# Designing a minibinder for a flagellar FlaF family protein

The target is a flagellar FlaF family protein from Haematospirillum: MSARTLSETCEGEALALFLVSDAISLAEEKGDQALMDAAIEKNLDIWLTVKAHCITGSTIFPQHIRNNLMALADYVSRETALIMQGNGGNRSRSLAAINLQIAEGLLESVRNSEVSNDNALENSEKEMHGTLEDSAVH

The starting binder: MELLEMYRRRMERSGEPLSQEDFEDLALEFAAQGDEEMLRIAEEAIAEGTPEARAEAFDRLEEVARRRSQ

The two are predicted to dock like this:
Amino acid sequence: MSARTLSETCEGEALALFLVSDAISLAEEKGDQALMDAAIEKNLDIWLTVKAHCITGSTIFPQHIRNNLMALADYVSRETALIMQGNGGNRSRSLAAINLQIAEGLLESVRNSEVSNDNALENSEKEMHGTLEDSAVH
Amino acid sequence: MELLEMYRRRMERSGEPLSQEDFEDLALEFAAQGDEEMLRIAEEAIAEGTPEARAEAFDRLEEVARRRSQ
């Protein structure tokens, strides 16, 4: 697997995260449950794909970044289940915020890949520190 | 930055039209925005289901965005 192909995959994930983050925010502002359900389901699909790439090593990131992304994917899965059970509220806003921070980090990593590709994502994870607690183990 | 510009640069690097999944993501965003014009363009490309339809549709999306920014 070439580094260019992995970088293109990373960029695609970031763009998808950015789009779905915006869709989640708009659906919440409008109170549109059909849009919220569609956006939250798409968001989970994206994160499961990110997790799969981390598990298989089909990514440009070292193991400690992959561990953090997998923990985030697990957190997203749990929050999505709660939203779909009717316990939405502020949960959707938290998911949208996580997506934006990770998408920005992924895009910066792609842009910087000729020098160092994990600095930008690592900074985004640090900015989310209080939400993730380094593990999102719960 | 402008989302369509990011997709355009990705296409230029890859040499391939946007995927069906990319257009489904765009359609969801346009629906969330209430942007019926852009949503219709994306949905027509999704329904046609060919790379050629997606390439043409993306050009139309960019034209709409350019027109609106002027």

Every structure and effect described here was predicted, and none was measured.

## The binder's first two helices

With R10→I/E21→D/D25→L applied, predicted binding rose sharply, and this design became the baseline. On the binder's second helix, D25 had formed a salt bridge with target K42. L25 instead rested against target A16 and K42, while binder E24 picked up the salt bridge. Binder I10 lay against target E11, as the arginine had, and D21 only grazed target K42. Adding hydrophobic contact while keeping a charge pair plausibly helped, though no substitution was tested alone.

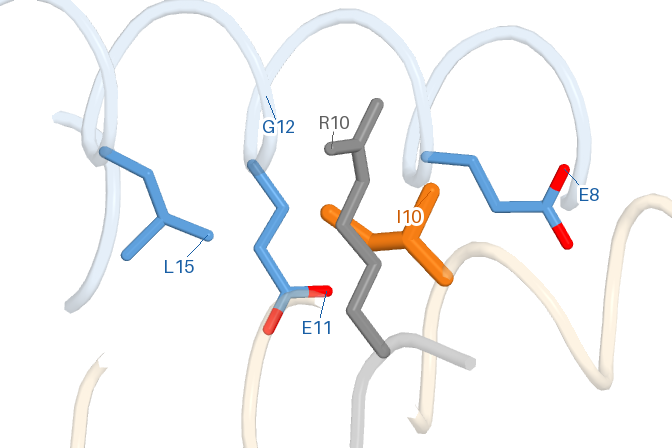
R10→I beside target E8, E11, G12 and L15, with the old side chain in gray, the new one in orange and target residues in blue. Each close-up shows one of several predicted models, with close polar atoms joined by dashes; the description keeps to bonds found in a majority of the models.

Benchmarked against that baseline, R13→P/A32→V ranked far lower for predicted binding and could not be placed reliably on the target. Binder R13 had formed salt bridges with target E11 and E114, and A32 had nestled against target A23, L26 and L35. Proline removes the charge and can disrupt a helix, while valine adds bulk, so either could have hurt.

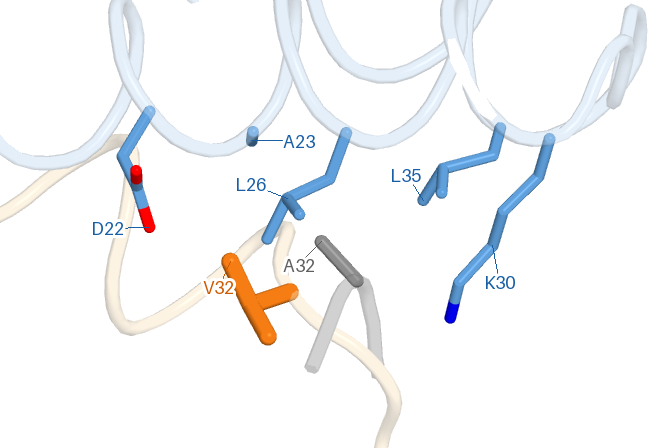
A32→V, laid onto the earlier pose, near target A23, L26, K30 and L35.

The computed verdict on R13→K/E29→Q/A32→V was reduced binding. Binder K13 kept the bridge to target E11 but not to E114, Q29 hydrogen-bonded to the backbone of target L19, and V32 retained alanine's contacts. On the first helix, binder M6 lost target L107 and I10 lost target E11, suggesting a looser fit there.

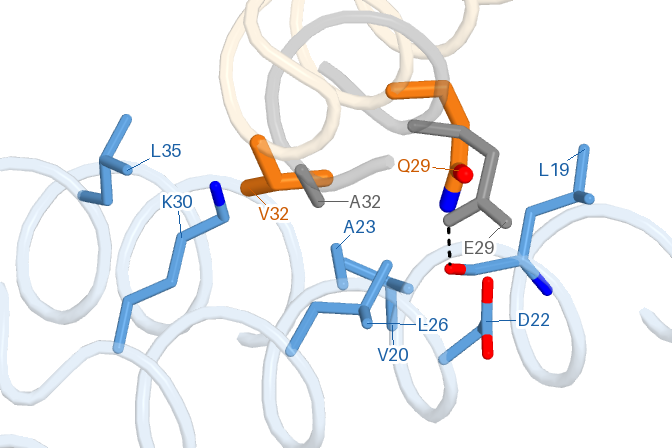
A32→V and E29→Q with target L19, D22, A23, L26 and L35.

In the models, E2→R appeared neutral, and the baseline stayed. Neither side chain made lasting contact with the target, which probably explains why reversing the charge at this end of the binder mattered so little.

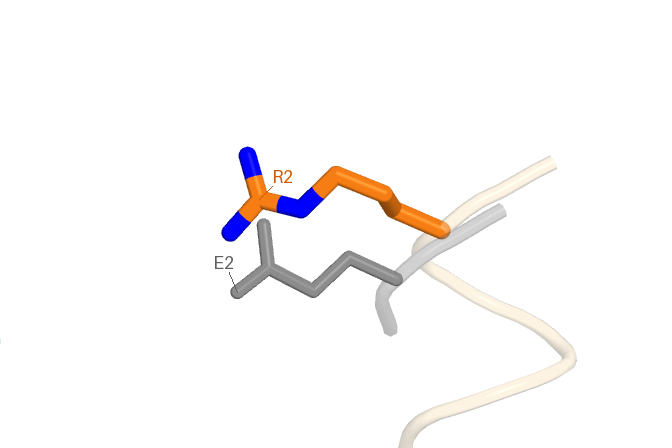
E2→R, with no target residue close enough to be drawn.

## Along target L19, A23 and K42

As for E24→D, predicted binding went down steeply, and no dependable complex emerged. Binder E24 had formed a salt bridge with target K42. Aspartate has the same charge but is one carbon shorter and less favorable in a helix, so reach or helix stability may have been the problem.

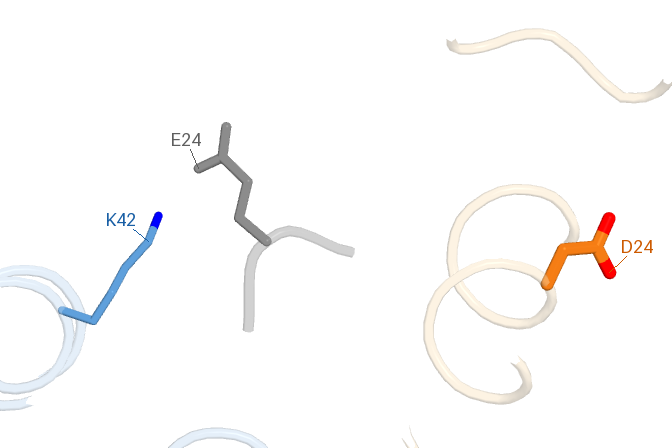
E24→D, laid onto the earlier pose, beside target K42.

For the E29→Y variant, modelled binding stayed about the same, so the substitution was not kept. Binder E29 had lain against target L19 and D22, close to the latter's negative charge. Tyrosine touched both without that repulsion, and binder L25 and Q33 gained contacts with target L19 and L26, respectively. The contacts do not explain why this brought no benefit.

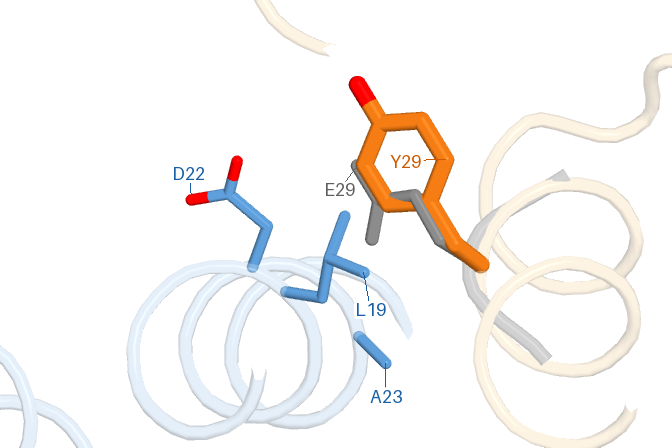
E29→Y with target L19, D22 and A23.

With R13→M/E29→L/Q33→A applied, expected binding fell heavily, leaving the binder's position uncertain. Methionine could not replace binder R13's salt bridges, leucine removed the charge near target D22, and alanine shortened a side chain that had only brushed the target. The lost bridges are a plausible cause, but were not isolated.

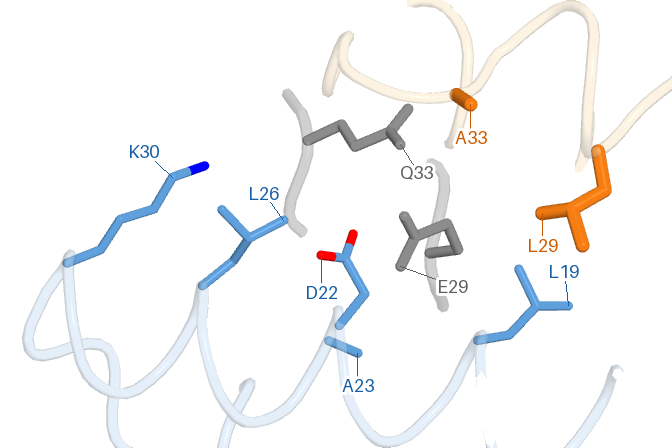
E29→L and Q33→A, laid onto the earlier pose, near target L19, D22, L26 and K30.

Set against the baseline, L28→M/E29→F/A32→E ranked far lower in predicted binding, with no trustworthy placement. Binder L28 had fitted among target A23, A38, A39 and K42. Methionine changed that shape, phenylalanine put a ring at position 29, and glutamate brought bulk and charge to the largely hydrophobic site of binder A32, perhaps the hardest change to accommodate.

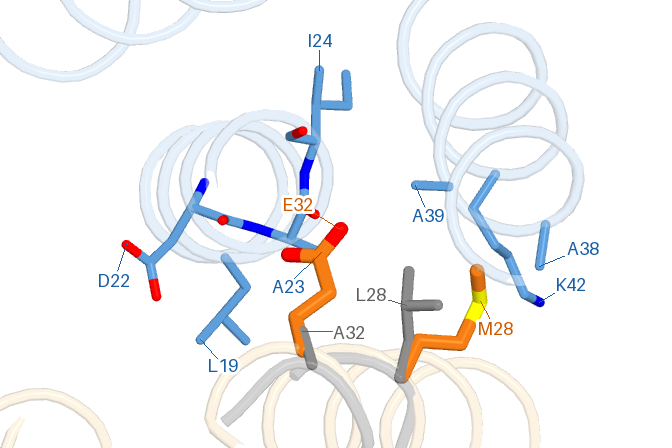
L28→M and A32→E, laid onto the earlier pose, near target A23, A38, A39 and K42.

The predicted verdict on R9→Q/E29→M was much weaker binding. Binder R9 had formed a salt bridge with target E11, whereas glutamine made no stable contact. M29 still touched target L19 but no longer D22, and binder R13 lost its contact with target E8. Since an uncharged residue at 29 had been tolerated before, the missing arginine is a reasonable suspect.

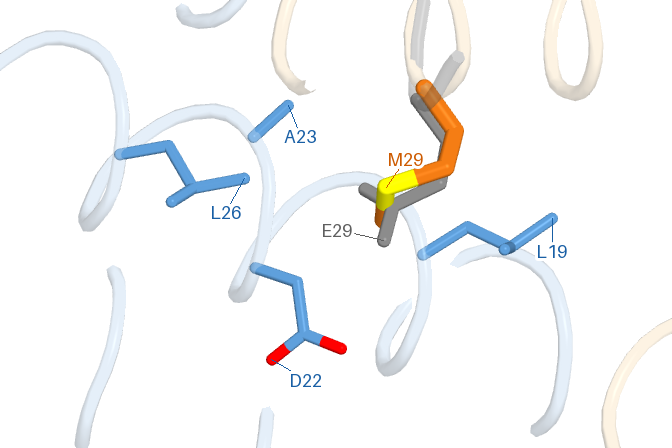
E29→M with target L19, D22, A23 and L26.

## Around target L19 and R4

According to the calculations, L3→F appeared to boost binding, and it joined the baseline. Both leucine and phenylalanine at this first-helix position leaned on target L19. With no new partner involved, the gain may have come from the broader ring covering that hydrophobic side chain more fully.

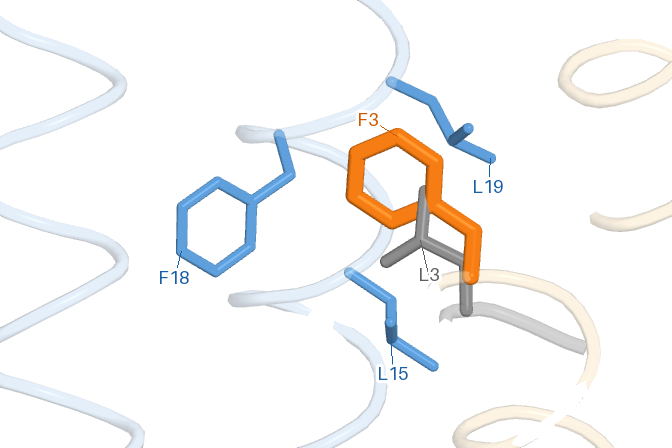
L3→F beside target L15, F18 and L19.

Turning to I10→K/L26→S/L28→V, predicted binding dropped sharply, and the complex could not be modelled with confidence. Lysine added charge where binder I10 had met target E11, and serine replaced a leucine that only skimmed target L19. Valine shortened binder L28, possibly leaving its site around target A23 and A39 underfilled, although the three effects cannot be separated.

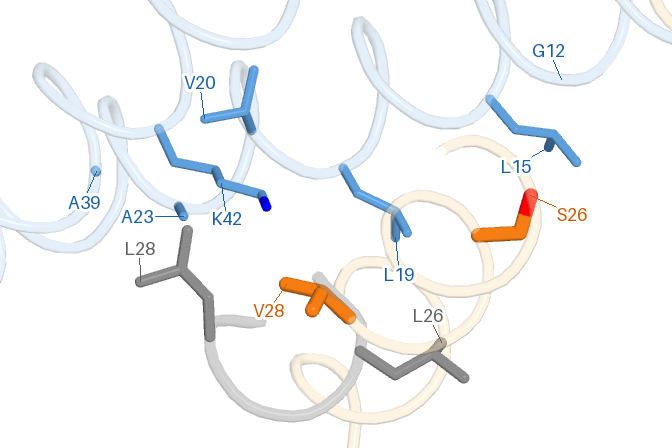
L28→V and L26→S, laid onto the earlier pose, near target L19, A23, A39 and K42.

For the D22→E/D59→E variant, computed binding improved, and both substitutions were carried forward. Binder E22 kept the aspartate's salt bridge with R4, in a loop of the target. Binder S14 gained contact with that arginine, and the backbone of D21 hydrogen-bonded to target K42. Position 59, on the fourth helix, stayed clear of the target, so the longer acid at 22 is the likelier contributor, though it was not tested alone.

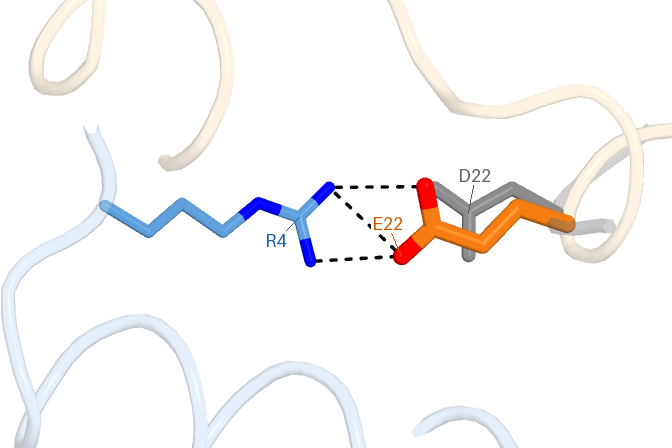
D22→E beside target R4.

With L18→H/E22→K/G34→Y applied, predicted binding was greatly reduced, and no reliable arrangement was found. The binder's loop residues L18 and G34 had made only glancing contact with target R4 and K30, respectively. Lysine at 22 swapped target R4's salt-bridge partner for a like charge, a likely penalty, and replacing a loop glycine may also have strained the binder.

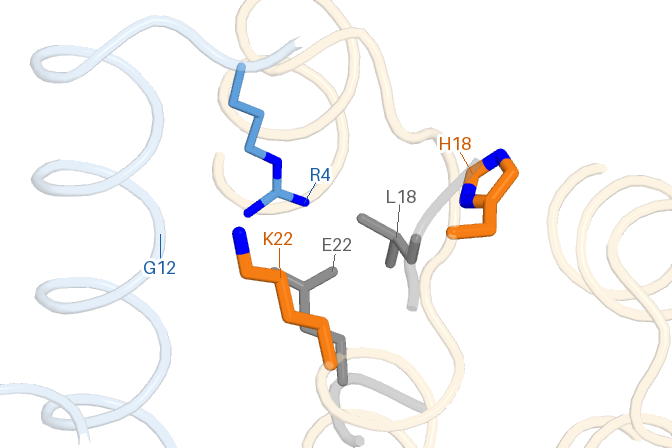
E22→K and L18→H, laid onto the earlier pose, near target R4 and G12.

Compared with the baseline, E29→R/L61→I ranked far lower for modelled binding. Arginine might seem a natural partner for target D22, yet it made no lasting target contact, giving up the glutamate's hold on L19, D22 and the backbone of A23. The binder shifted, and its S14, D21 and L25 lost contacts. Position 61 stayed off the interface, though an effect on the binder's fold cannot be excluded.

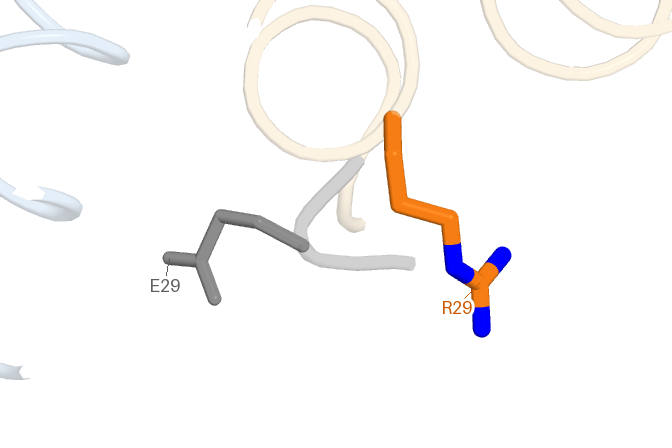
E29→R, with the old binder laid onto the new pose and no target residue close enough to be drawn.

## From target E11 to L35

The computed verdict on I10→N/L18→I was a large loss of binding. Binder I10 had pressed against target R4 and E11, while asparagine only grazed these and their neighbors. I18 lost the leucine's faint contact with target R4. New contacts elsewhere, including binder F3 with target F18, did not compensate, hinting that a small polar residue suits position 10 poorly.

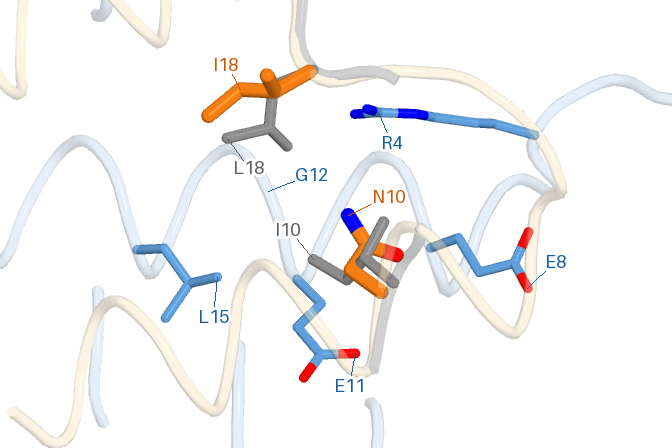
I10→N and L18→I near target R4, E8, E11 and L15.

In the predictions, I10→L/A32→S appeared roughly neutral and was not adopted. Binder L10 kept target R4 and E11 and added E8, while S32 kept target A23, L26 and the backbone hydrogen bond to K30 but lost L35. Although binder S14, D21 and L25 also shed contacts, an aliphatic residue at 10 and a small one at 32 seemed acceptable together.

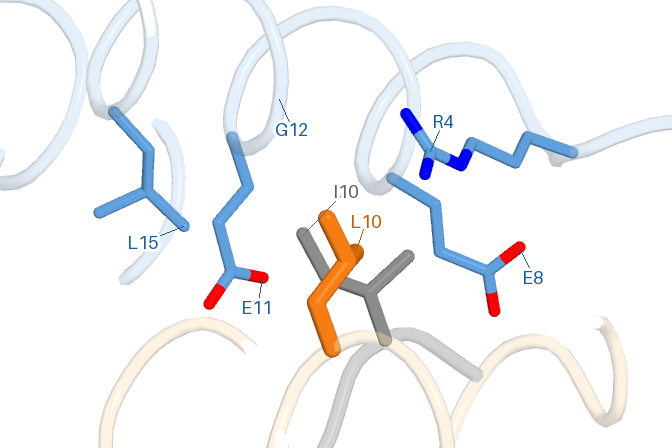
I10→L with target R4, E8, E11 and L15.

As for F3→D, expected binding went down sharply. Aspartate still touched target L19, but set a charge against a hydrophobic side chain that the ring had covered. Binder L25 also lost target L19 and V20, and D21 lost its hydrogen bond to target K42. Together with the gain from phenylalanine, this suggests that position 3 needs a generous nonpolar surface.

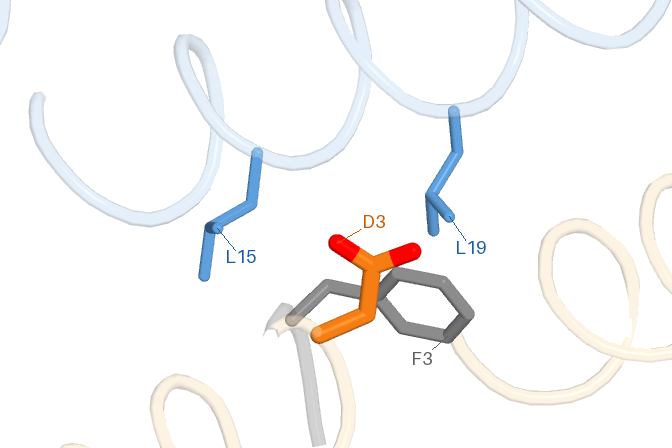
F3→D beside target L15 and L19.

For the A32→W variant, predicted binding deteriorated badly, with no credible bound structure. Binder A32 had sat against target A23, L26 and L35, its backbone hydrogen-bonded to target K30. Tryptophan was probably too large for that space, consistent with serine being tolerated and every design with a bulkier residue here faring worse.

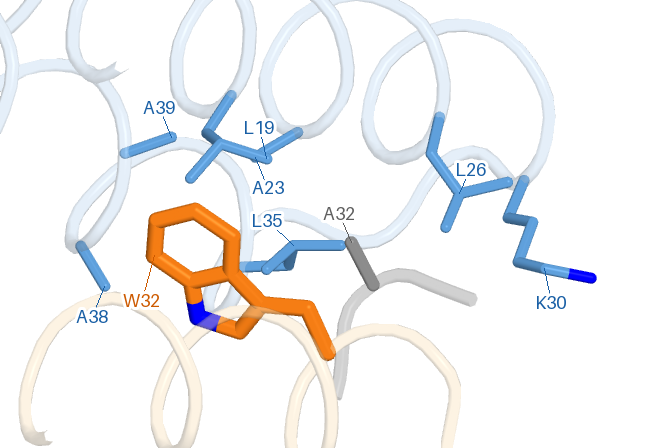
A32→W among target A23, L26, K30 and L35.

With I10→Y/E22→L/Q33→S applied, modelled binding was much reduced. Binder Y10 hydrogen-bonded to the backbone of target E8 and lay against E11, G12 and L15, but left R4. L22 traded the salt bridge with target R4 for contact with A16, while S33 remained marginal. Binder S14 lost target R4 too, so releasing that arginine may have outweighed the new contacts.

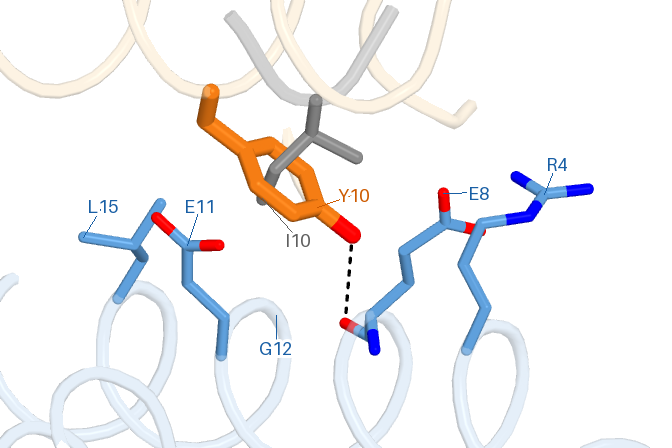
I10→Y with target R4, E8, E11, G12 and L15.

## What this target wants

The best design combined L3→F/R10→I/E21→D/D22→E/D25→L/D59→E. It was predicted to bind far better than the starting design, with a confidently modelled interface.

Its sequence: MEFLEMYRRIMERSGEPLSQDEFELLALEFAAQGDEEMLRIAEEAIAEGTPEARAEAFERLEEVARRRSQ

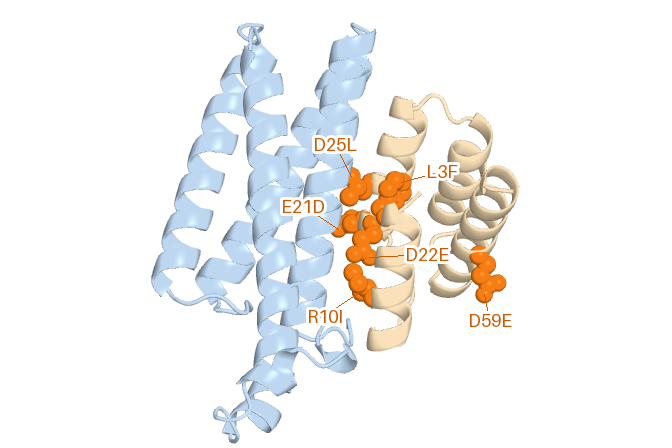
The final complex, with the target in pale blue, the binder in pale orange and side chains that differ from the start as orange spheres.

The predictions favor a hydrophobic face spread over two binder helices. On the first, F3, M6 and Y7 covered target L15 and L19 between them, with isoleucine or leucine at 10 beside target R4 and E11. On the second, L25 spanned target A16, L19, V20, K42 and I46, L28 sat by target A23, A38 and A39, and a small residue at 32 fitted against target A23 and L26.

Around that face, they favor complementary charges: glutamate at binder 22 for target R4, glutamate at 24 for target K42, and arginine at 13, and probably 9, near target E11. Binder position 29 accepted glutamate or tyrosine, despite the nearby target D22.

The clearest things to avoid, each predicted to be costly on its own, are aspartate at binder positions 3 or 24 and tryptophan at 32. Combined substitutions also argue, less directly, against removing the acid at 22, replacing L28, or putting lysine, asparagine or tyrosine at 10.